Editing a minibinder against a putative LAGLIDADG homing endonuclease

The target is a putative LAGLIDADG homing endonuclease from Chlorophyta, possibly just one domain of it: MLNLKEIEIAWIAGLFEGEAYFGLDTRSKKRYKVSSAPVAPFIKISMVDQDVIGKVAKLLNKSYFVPSRKIVTKKTVYTLHIGDRATLSYLFPRIFPHLGRRRQETAQKCMDALKVWEV

The starting binder is a 92-residue miniprotein: SRLSFARAGRIYRRMKRELRRMRGMEEARGYFKAALLLIAAGSRNRRLIRALLESAERAAERAVERAGGRPRRALRIARRYKRLVERLAERS

Predicted structure:
């Protein structure tokens, strides 16, 4: 169960603002062809700084990985994907106040999607 | 005079370059990056941005201590960037 300090939340929020992608996975809508089907929110972050992404992964009790198809340079890229609703429901409300307006818009869409899953 | 994401990126890359020879500064750089990006995003939580910058300095101090205290240049650089980012936060 996550219980992050305020400073850790702010650190994560700043890194996510600069390095992360907030998205909605629509595969459930496409597969079932039902417009009302819930979309699955996720956070994806990729960076070359293994120690930084390792710290984020440790704080979130997650693992990062190296995508085999994404290594196109001499530098290794490390990826962390967050798709479980428990982690997302914890993180989004807490990082939200620290995000810029554009990121808040996408974060709000993800939080709205999470509310649909709660029903 | 709001800090742009482009300018925040330039400041971070310059700091990363200046600190690249010092082992163990990755944590400090992470705190600096977080602070810069929050300022660029328009965050008004000055208390939290200051706490990130304090954490960056503490991380830099730990890195220097682990290296035997010898790399005083790296700590001077980190403190210069702390003052720079503090001023950027005050202007936003």
């Amino acid at each position: 169960m996550l219980n992050l300090k305020e400073i850790e939340i702010a650190w994560i929020a700043g890194l996510f603002e600069g390095e992360a992608y907030f998205g909605l996975d629509t595969r459930s809508k496409k597969r079932y062809k039902v417009s009302s089907a819930p979309v699955a929110p996720f956070i994806k972050i990729s960076m070359v700084d293994q120690d930084v992404i390792g710290k984020v992964a440790k704080l979130l009790n997650k693992s990062y990985f190296v995508p085999s198809r994404k290594i196109v340079t001499k530098k290794t890229v490390y990826t962390l994907h967050i798709g479980d609703r428990a982690t997302l429901s914890y993180l989004f409300p807490r990082i939200f106040p620290h995000l810029g307006r554009r990121r808040q818009e996408t974060a709000q869409k993800c939080m709205d999607a999470l509310k649909v899953w709660e029903v | 005079s709001r800090l742009s994401f482009a300018r925040a990126g330039r400041i971070y890359r310059r700091m990363k370059r200046e600190l690249r020879r010092m082992r163990g500064m990755e944590e400090a750089r992470g705190y600096f990056k977080a602070a810069l990006l929050l300022i660029a995003a328009g965050s008004r939580n000055r208390r939290l941005i200051r706490a990130l910058l304090e954490s960056a300095e503490r991380a830099a101090e730990r890195a220097v201590e682990r290296a035997g205290g010898r790399p005083r240049r790296a700590l001077r650089i980190a403190r210069r960037y702390k003052r720079l980012v503090e001023r950027l936060a005050e202007r936003s």

All structures and effects described here come from a prediction model rather than measurement, and real binding may differ.

The first trial is L38->T, in the binder's second helix. The starting design has no reliable placement on the target, so L38 has no contacts to report. By the model, the variant is more likely to bind, and it becomes the running best. T38 only grazes the target's A10 and H98, too little contact to explain the gain.

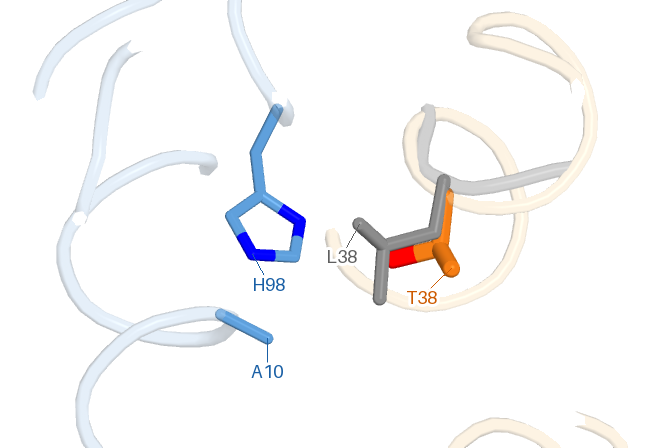
L38->T near target A10 and H98, with the old binder overlaid on the new pose, the old side chain gray, the new one orange and target residues blue. Each close-up shows one of several predicted models, with close polar atoms joined by dashes; some don't hold up in repeat predictions, and the text doesn't count them.

Next is F5->K, in the first helix, where the phenylalanine rests against the target's L99 and G100. Predicted binding becomes less likely. The model can no longer place the binder with confidence, perhaps because a flexible, charged lysine covers that nonpolar patch poorly.

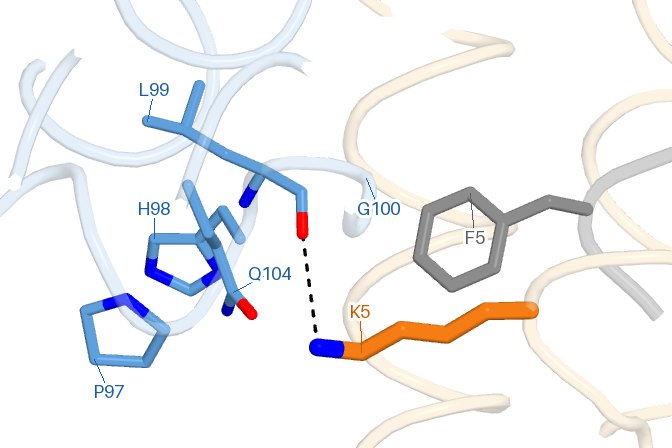
F5->K beside target P97, H98, L99, G100 and Q104.

E26->I + E27->K + L37->V changes the second helix. E26 lies against the target's D49 and V52, close to the like charges of D49 and D51. E27 forms a salt bridge with target K55, and L37 leans on target E17. The model finds this variant far less likely to bind and gives it no settled position. A lysine facing K55 could turn attraction into repulsion, but any of the swaps may contribute.

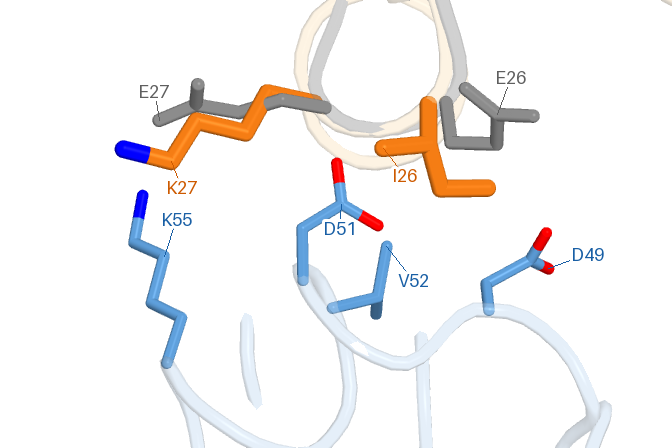
E26->I and E27->K overlaid on the earlier pose, with target D49, D51, V52 and K55.

E27->R + L48->F + L52->F replaces the partner of target K55 along with two leucines in the third helix. L48 sits against the target's E6 and I7, and L52 against its I7 and A10. Binding is far less likely in the prediction, and the placement turns uncertain. Charge reversal and crowding by the rings are both plausible causes.

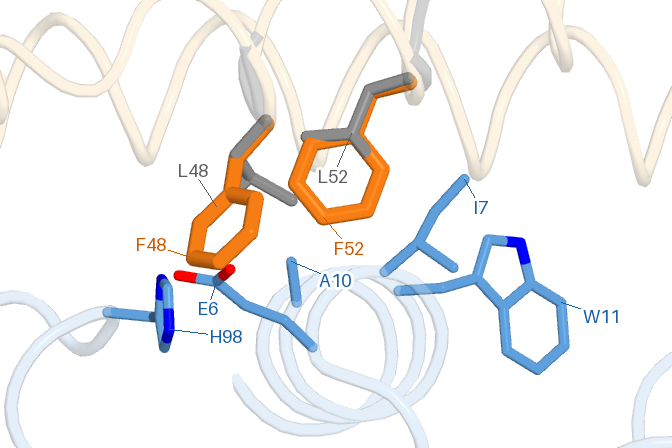
L48->F and L52->F overlaid on the earlier pose, with target E6, I7, A10, W11 and H98.

E27->Q tests the residue paired with target K55 on its own. By the model, the design is far less likely to bind. No dependable pose remains. Glutamine has nearly the shape of glutamate but is neutral, which suggests that the negative charge matters here.

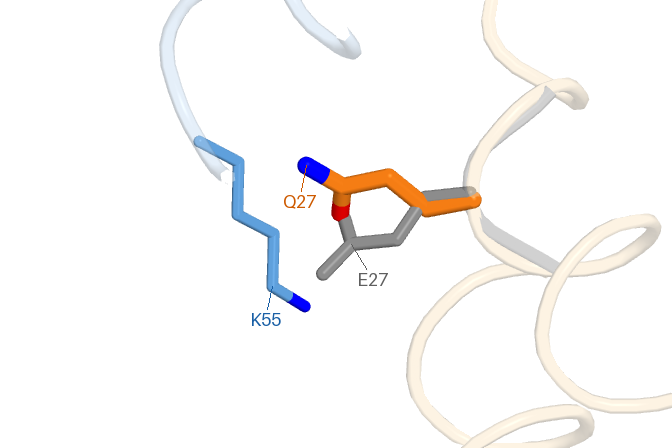
E27->Q next to target K55.

In E26->R + E27->D + A34->S, the outgoing residues are the glutamate by the target's D49 and V52, the glutamate paired with its K55, and an alanine nestled against its A10. The model rates the result less likely to bind and cannot settle on a pose. Aspartate keeps the charge but may be too short to reach K55, though the other swaps cloud that reading.

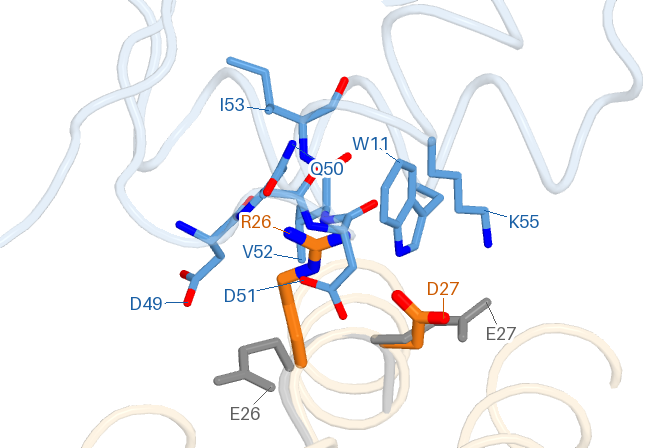
E26->R and E27->D overlaid on the earlier pose, with target W11, D49, D51, V52 and K55.

G30->I + K33->Q + L48->G comes next. G30 brushes the target's W11, K33 lightly meets its G14, E17 and G18, and L48 covers its E6 and I7. The computed chance of binding falls sharply, and the docking becomes unreliable. Isoleucine may not fit where glycine did, and glycine at 48 gives up a nonpolar side chain, but the effects cannot be separated.

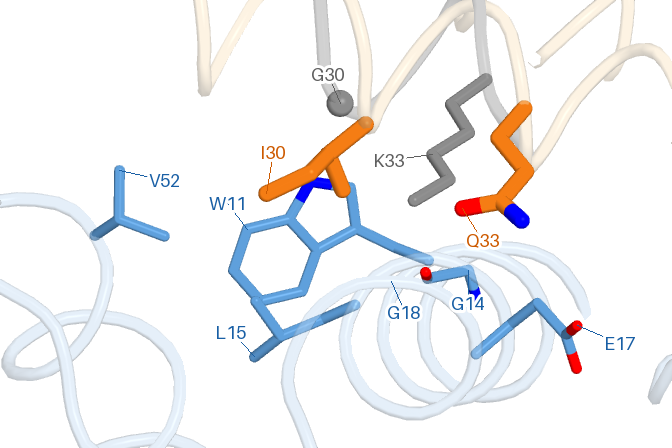
K33->Q and G30->I among target W11, G14, L15, E17, G18 and V52.

L52->V shortens the leucine that lies on the target's I7 and A10. This makes the design far less likely to bind, by the model, which loses track of where it sits. Valine probably falls short of that patch, and its branching near the backbone suits a helix less well.

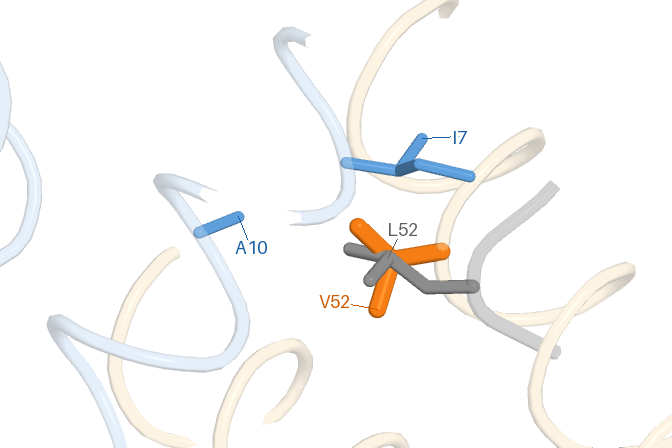
L52->V opposite target I7 and A10.

K33->E reverses the charge of the lysine skimming the target's G14, E17 and G18. The prediction is a design far less likely to bind. Its position is now in doubt, plausibly because the new glutamate and the target's E17 repel each other.

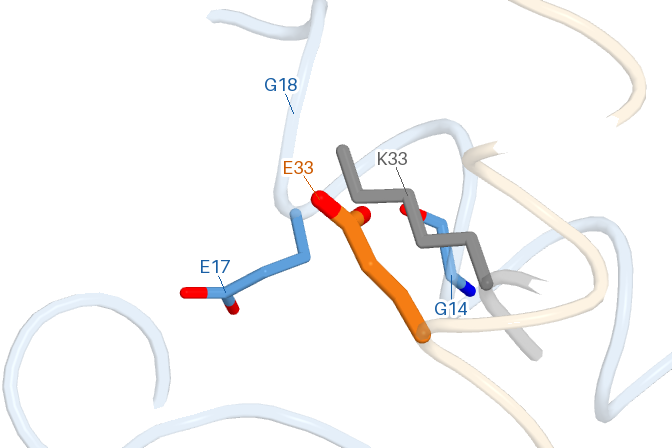
K33->E facing target G14, E17 and G18.

A51->G removes a methyl group in the third helix that only just reaches the target's I7. The model judges binding far less likely and offers no trustworthy pose. So faint a contact hardly accounts for this. Glycine may instead loosen the helix that carries L48 and L52.

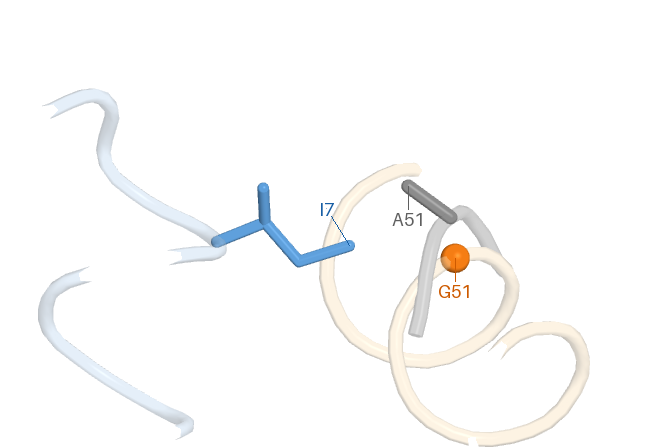
A51->G near target I7.

L48->R replaces the leucine resting on the target's E6 and I7. By the model, this variant is far less likely to bind, and its placement is unclear. Arginine could in principle pair with E6, but a compact nonpolar group against I7 appears to be worth more.

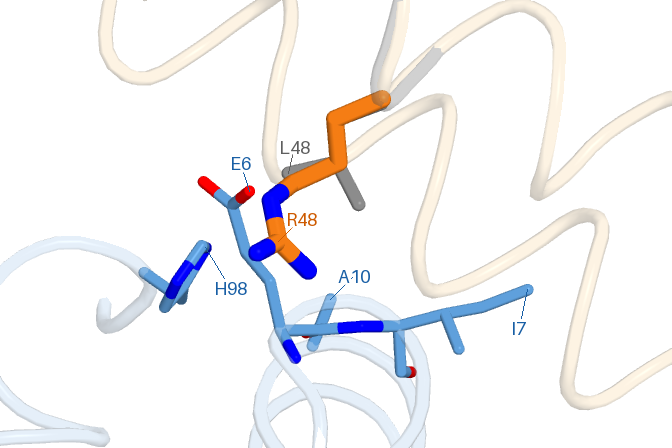
L48->R overlaid on the earlier pose, with target E6, I7, A10 and H98.

K33->Y returns to the lysine in light contact with the target's G14, E17 and G18. The model makes this design more likely to bind, and it takes over as the running best. Y33 presses against those same residues, while the binder's Y12 gains a hydrogen bond and its K16 a salt bridge, both to target E19. Glycines leave the target's backbone exposed, and a flat ring probably covers that surface better than lysine does.

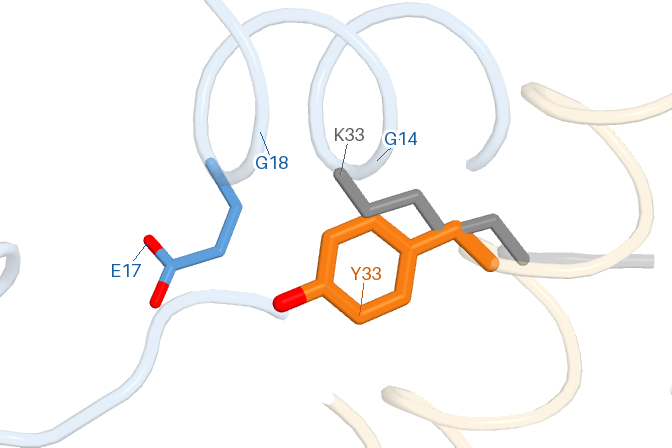
K33->Y with target G14, E17 and G18.

E26->G removes a side chain that, in the running best, lies against the target's M47, D49 and V52, with its negative charge close to that of D49. Predicted binding becomes far more likely, so this swap is kept alongside T38 and Y33. G26 makes only glancing contact with target D49, D51 and V52. The binder's E27 gains a backbone hydrogen bond to D51 and its R29 a salt bridge to D49, while its R66 loses one to D51. Removing both charge and bulk probably lets the helix settle against this acidic loop.

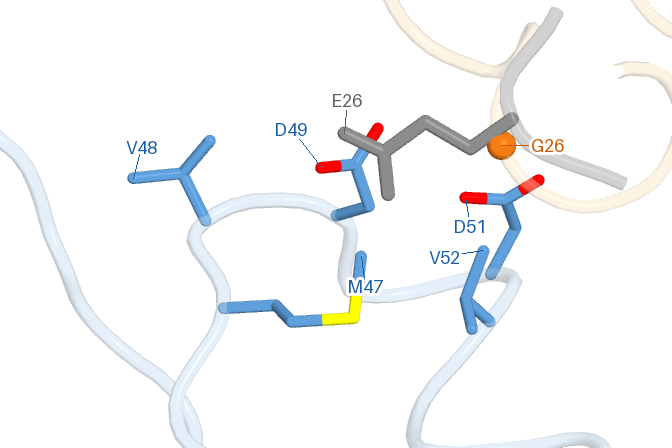
E26->G beside target M47, V48, D49, D51 and V52.

E27->K is now tried alone. The glutamate has backbone hydrogen bonds to the target's W11 and D51, and lies along its K55 in a salt bridge. The variant is far less likely to bind, according to the model. K27 still touches D51 and K55, but the hydrogen bonds and salt bridge are gone. Setting one positive charge beside another is the likely problem.

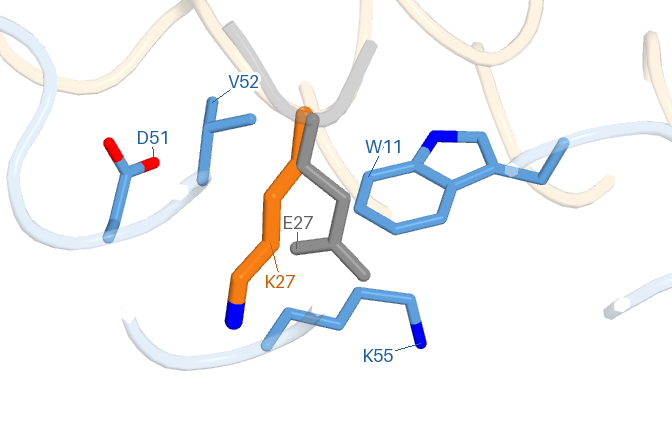
E27->K among target W11, D51, V52 and K55.

E27->Y swaps the same glutamate, with its links to target W11, D51 and K55, for a ring. The model considers it less likely to bind. Y27 keeps the backbone hydrogen bond to W11, lies against W11, D51 and K55, and hydrogen bonds to the backbone of D51. These contacts apparently do not make up for the lost salt bridge.

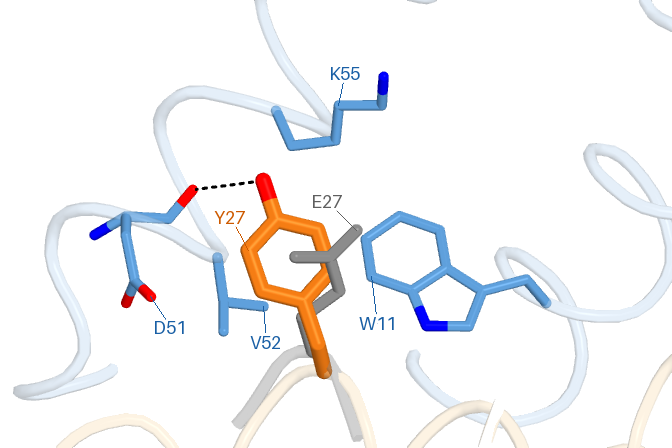
E27->Y among target W11, D51, V52 and K55.

G26->A + R29->Q + L52->F alters the glycine by the target's D49, D51 and V52, the arginine paired with its D49, and the leucine on its I7 and A10. Binding looks far less likely to the model, which finds no firm placement. Added bulk at 26 or 52 could be responsible, as could the lost charge at 29.

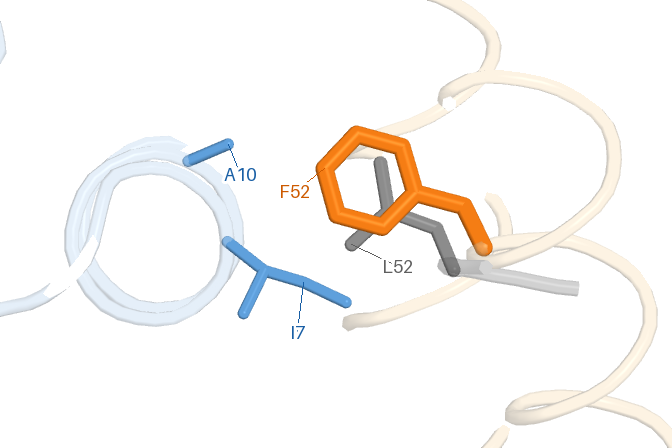
L52->F opposite target I7 and A10.

L52->W puts the largest side chain in place of the leucine on the target's I7 and A10. By the model, the design is far less likely to bind. The pose becomes uncertain, probably because tryptophan overfills the space. With valine also faring poorly, this site seems to select for size and shape.

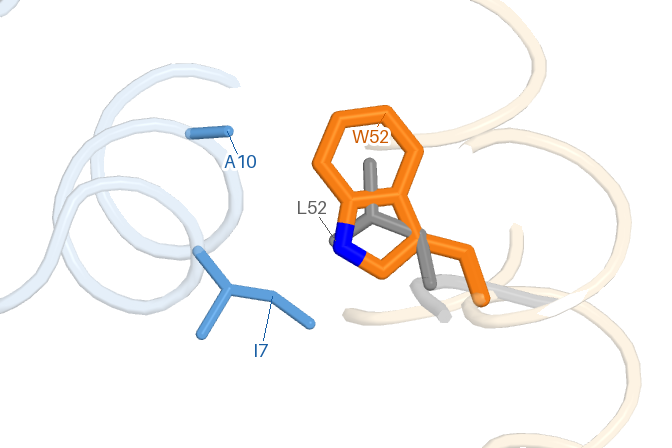
L52->W opposite target I7 and A10.

Next is G24->V + A34->G + T38->L. G24, in a loop, grazes the target's D51, A34 sits against its A10, and T38 just reaches its H98. The combination is more likely to bind in the model and becomes the running best. V24 brushes target D49 and D51, G34 brushes A10 and G14, and the restored L38 joins L37 against H98. The binder's R29 trades its salt bridge with D49 for one with E19, R66 regains D51, and E27 loses its backbone hydrogen bond to D51.

The smaller residue at 34 may let the helix shift while leucine covers H98 more fully, but no single swap can take the credit. Since leaving leucine at 38 helped earlier, the preference there may depend on its surroundings.

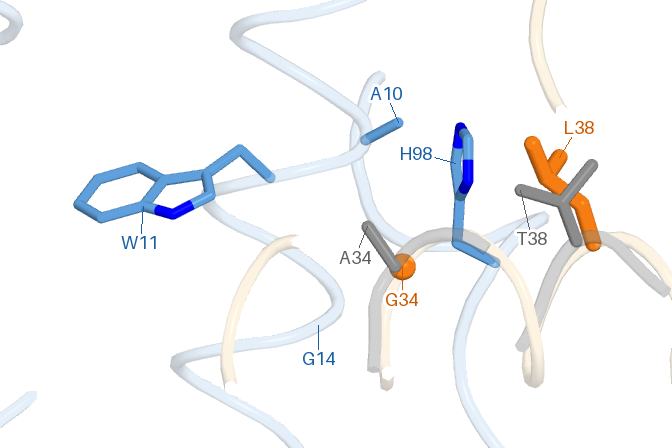
A34->G and T38->L with target A10, W11, G14 and H98.

Y31->V replaces a tyrosine in the second helix that lies against the target's I7 and W11 and hydrogen bonds to its K55. The model finds the variant far less likely to bind. V31 retains only a faint touch on W11. Tyrosine seems to do double duty here, with its ring on the nonpolar patch and its hydroxyl reaching the lysine.

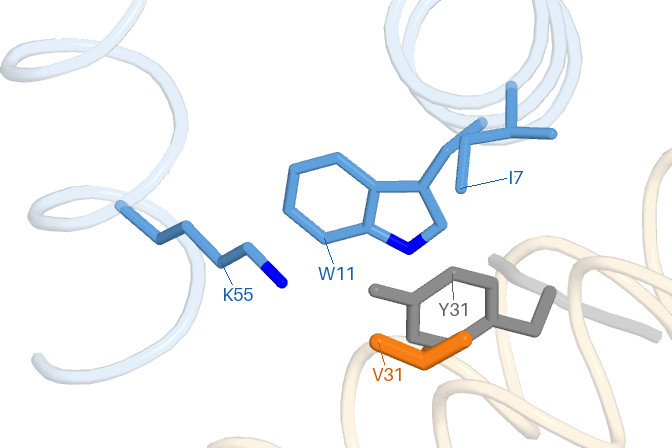
Y31->V with target I7, W11 and K55.

The best design overall differs from the start by G24->V + E26->G + K33->Y + A34->G. By the model, it is far more likely to bind than the starting design, and its interface is predicted with confidence: SRLSFARAGRIYRRMKRELRRMRVMGEARGYFYGALLLIAAGSRNRRLIRALLESAERAAERAVERAGGRPRRALRIARRYKRLVERLAERS

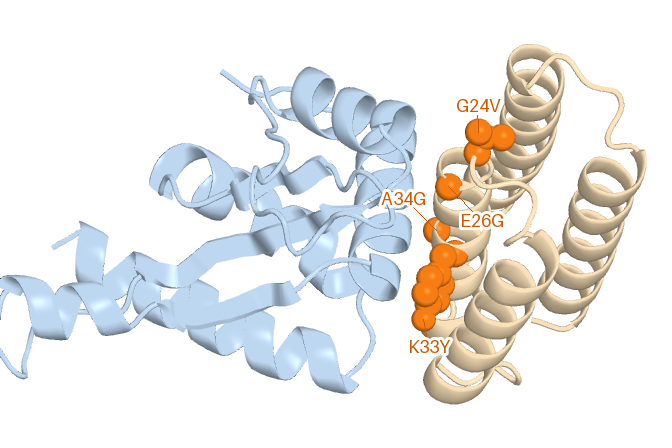
The final complex, with the target pale blue, the binder pale orange and side chains that differ from the start as orange spheres.

The predictions favor a binder that covers the target's I7, A10 and W11 with well-fitted nonpolar groups: leucines at binder positions 48 and 52 and tyrosine at 31, with alanine kept at 51. They favor another tyrosine at 33, over the target's G14, E17 and G18, and phenylalanine at 5, against its L99 and G100. The binder's L37 and L38 cover target H98, though the evidence at 38 is mixed.

Among the polar positions, the model prefers glutamate at 27 to meet target K55, and glycine at 26, whose backbone hydrogen bonds to target D49 in the final design. Binder Y12, K16 and R29 engage target E19, R66 pairs with D51, and N45 hydrogen bonds to E6, although none of these was tested alone.

The predictions argue against acidic side chains at binder positions 26 and 33, neutral or positive ones at 27, and positive ones at 5 and 48. They also disfavor glycine at 51, trading the ring at 31 for a small side chain, and making position 52 smaller or much larger than leucine.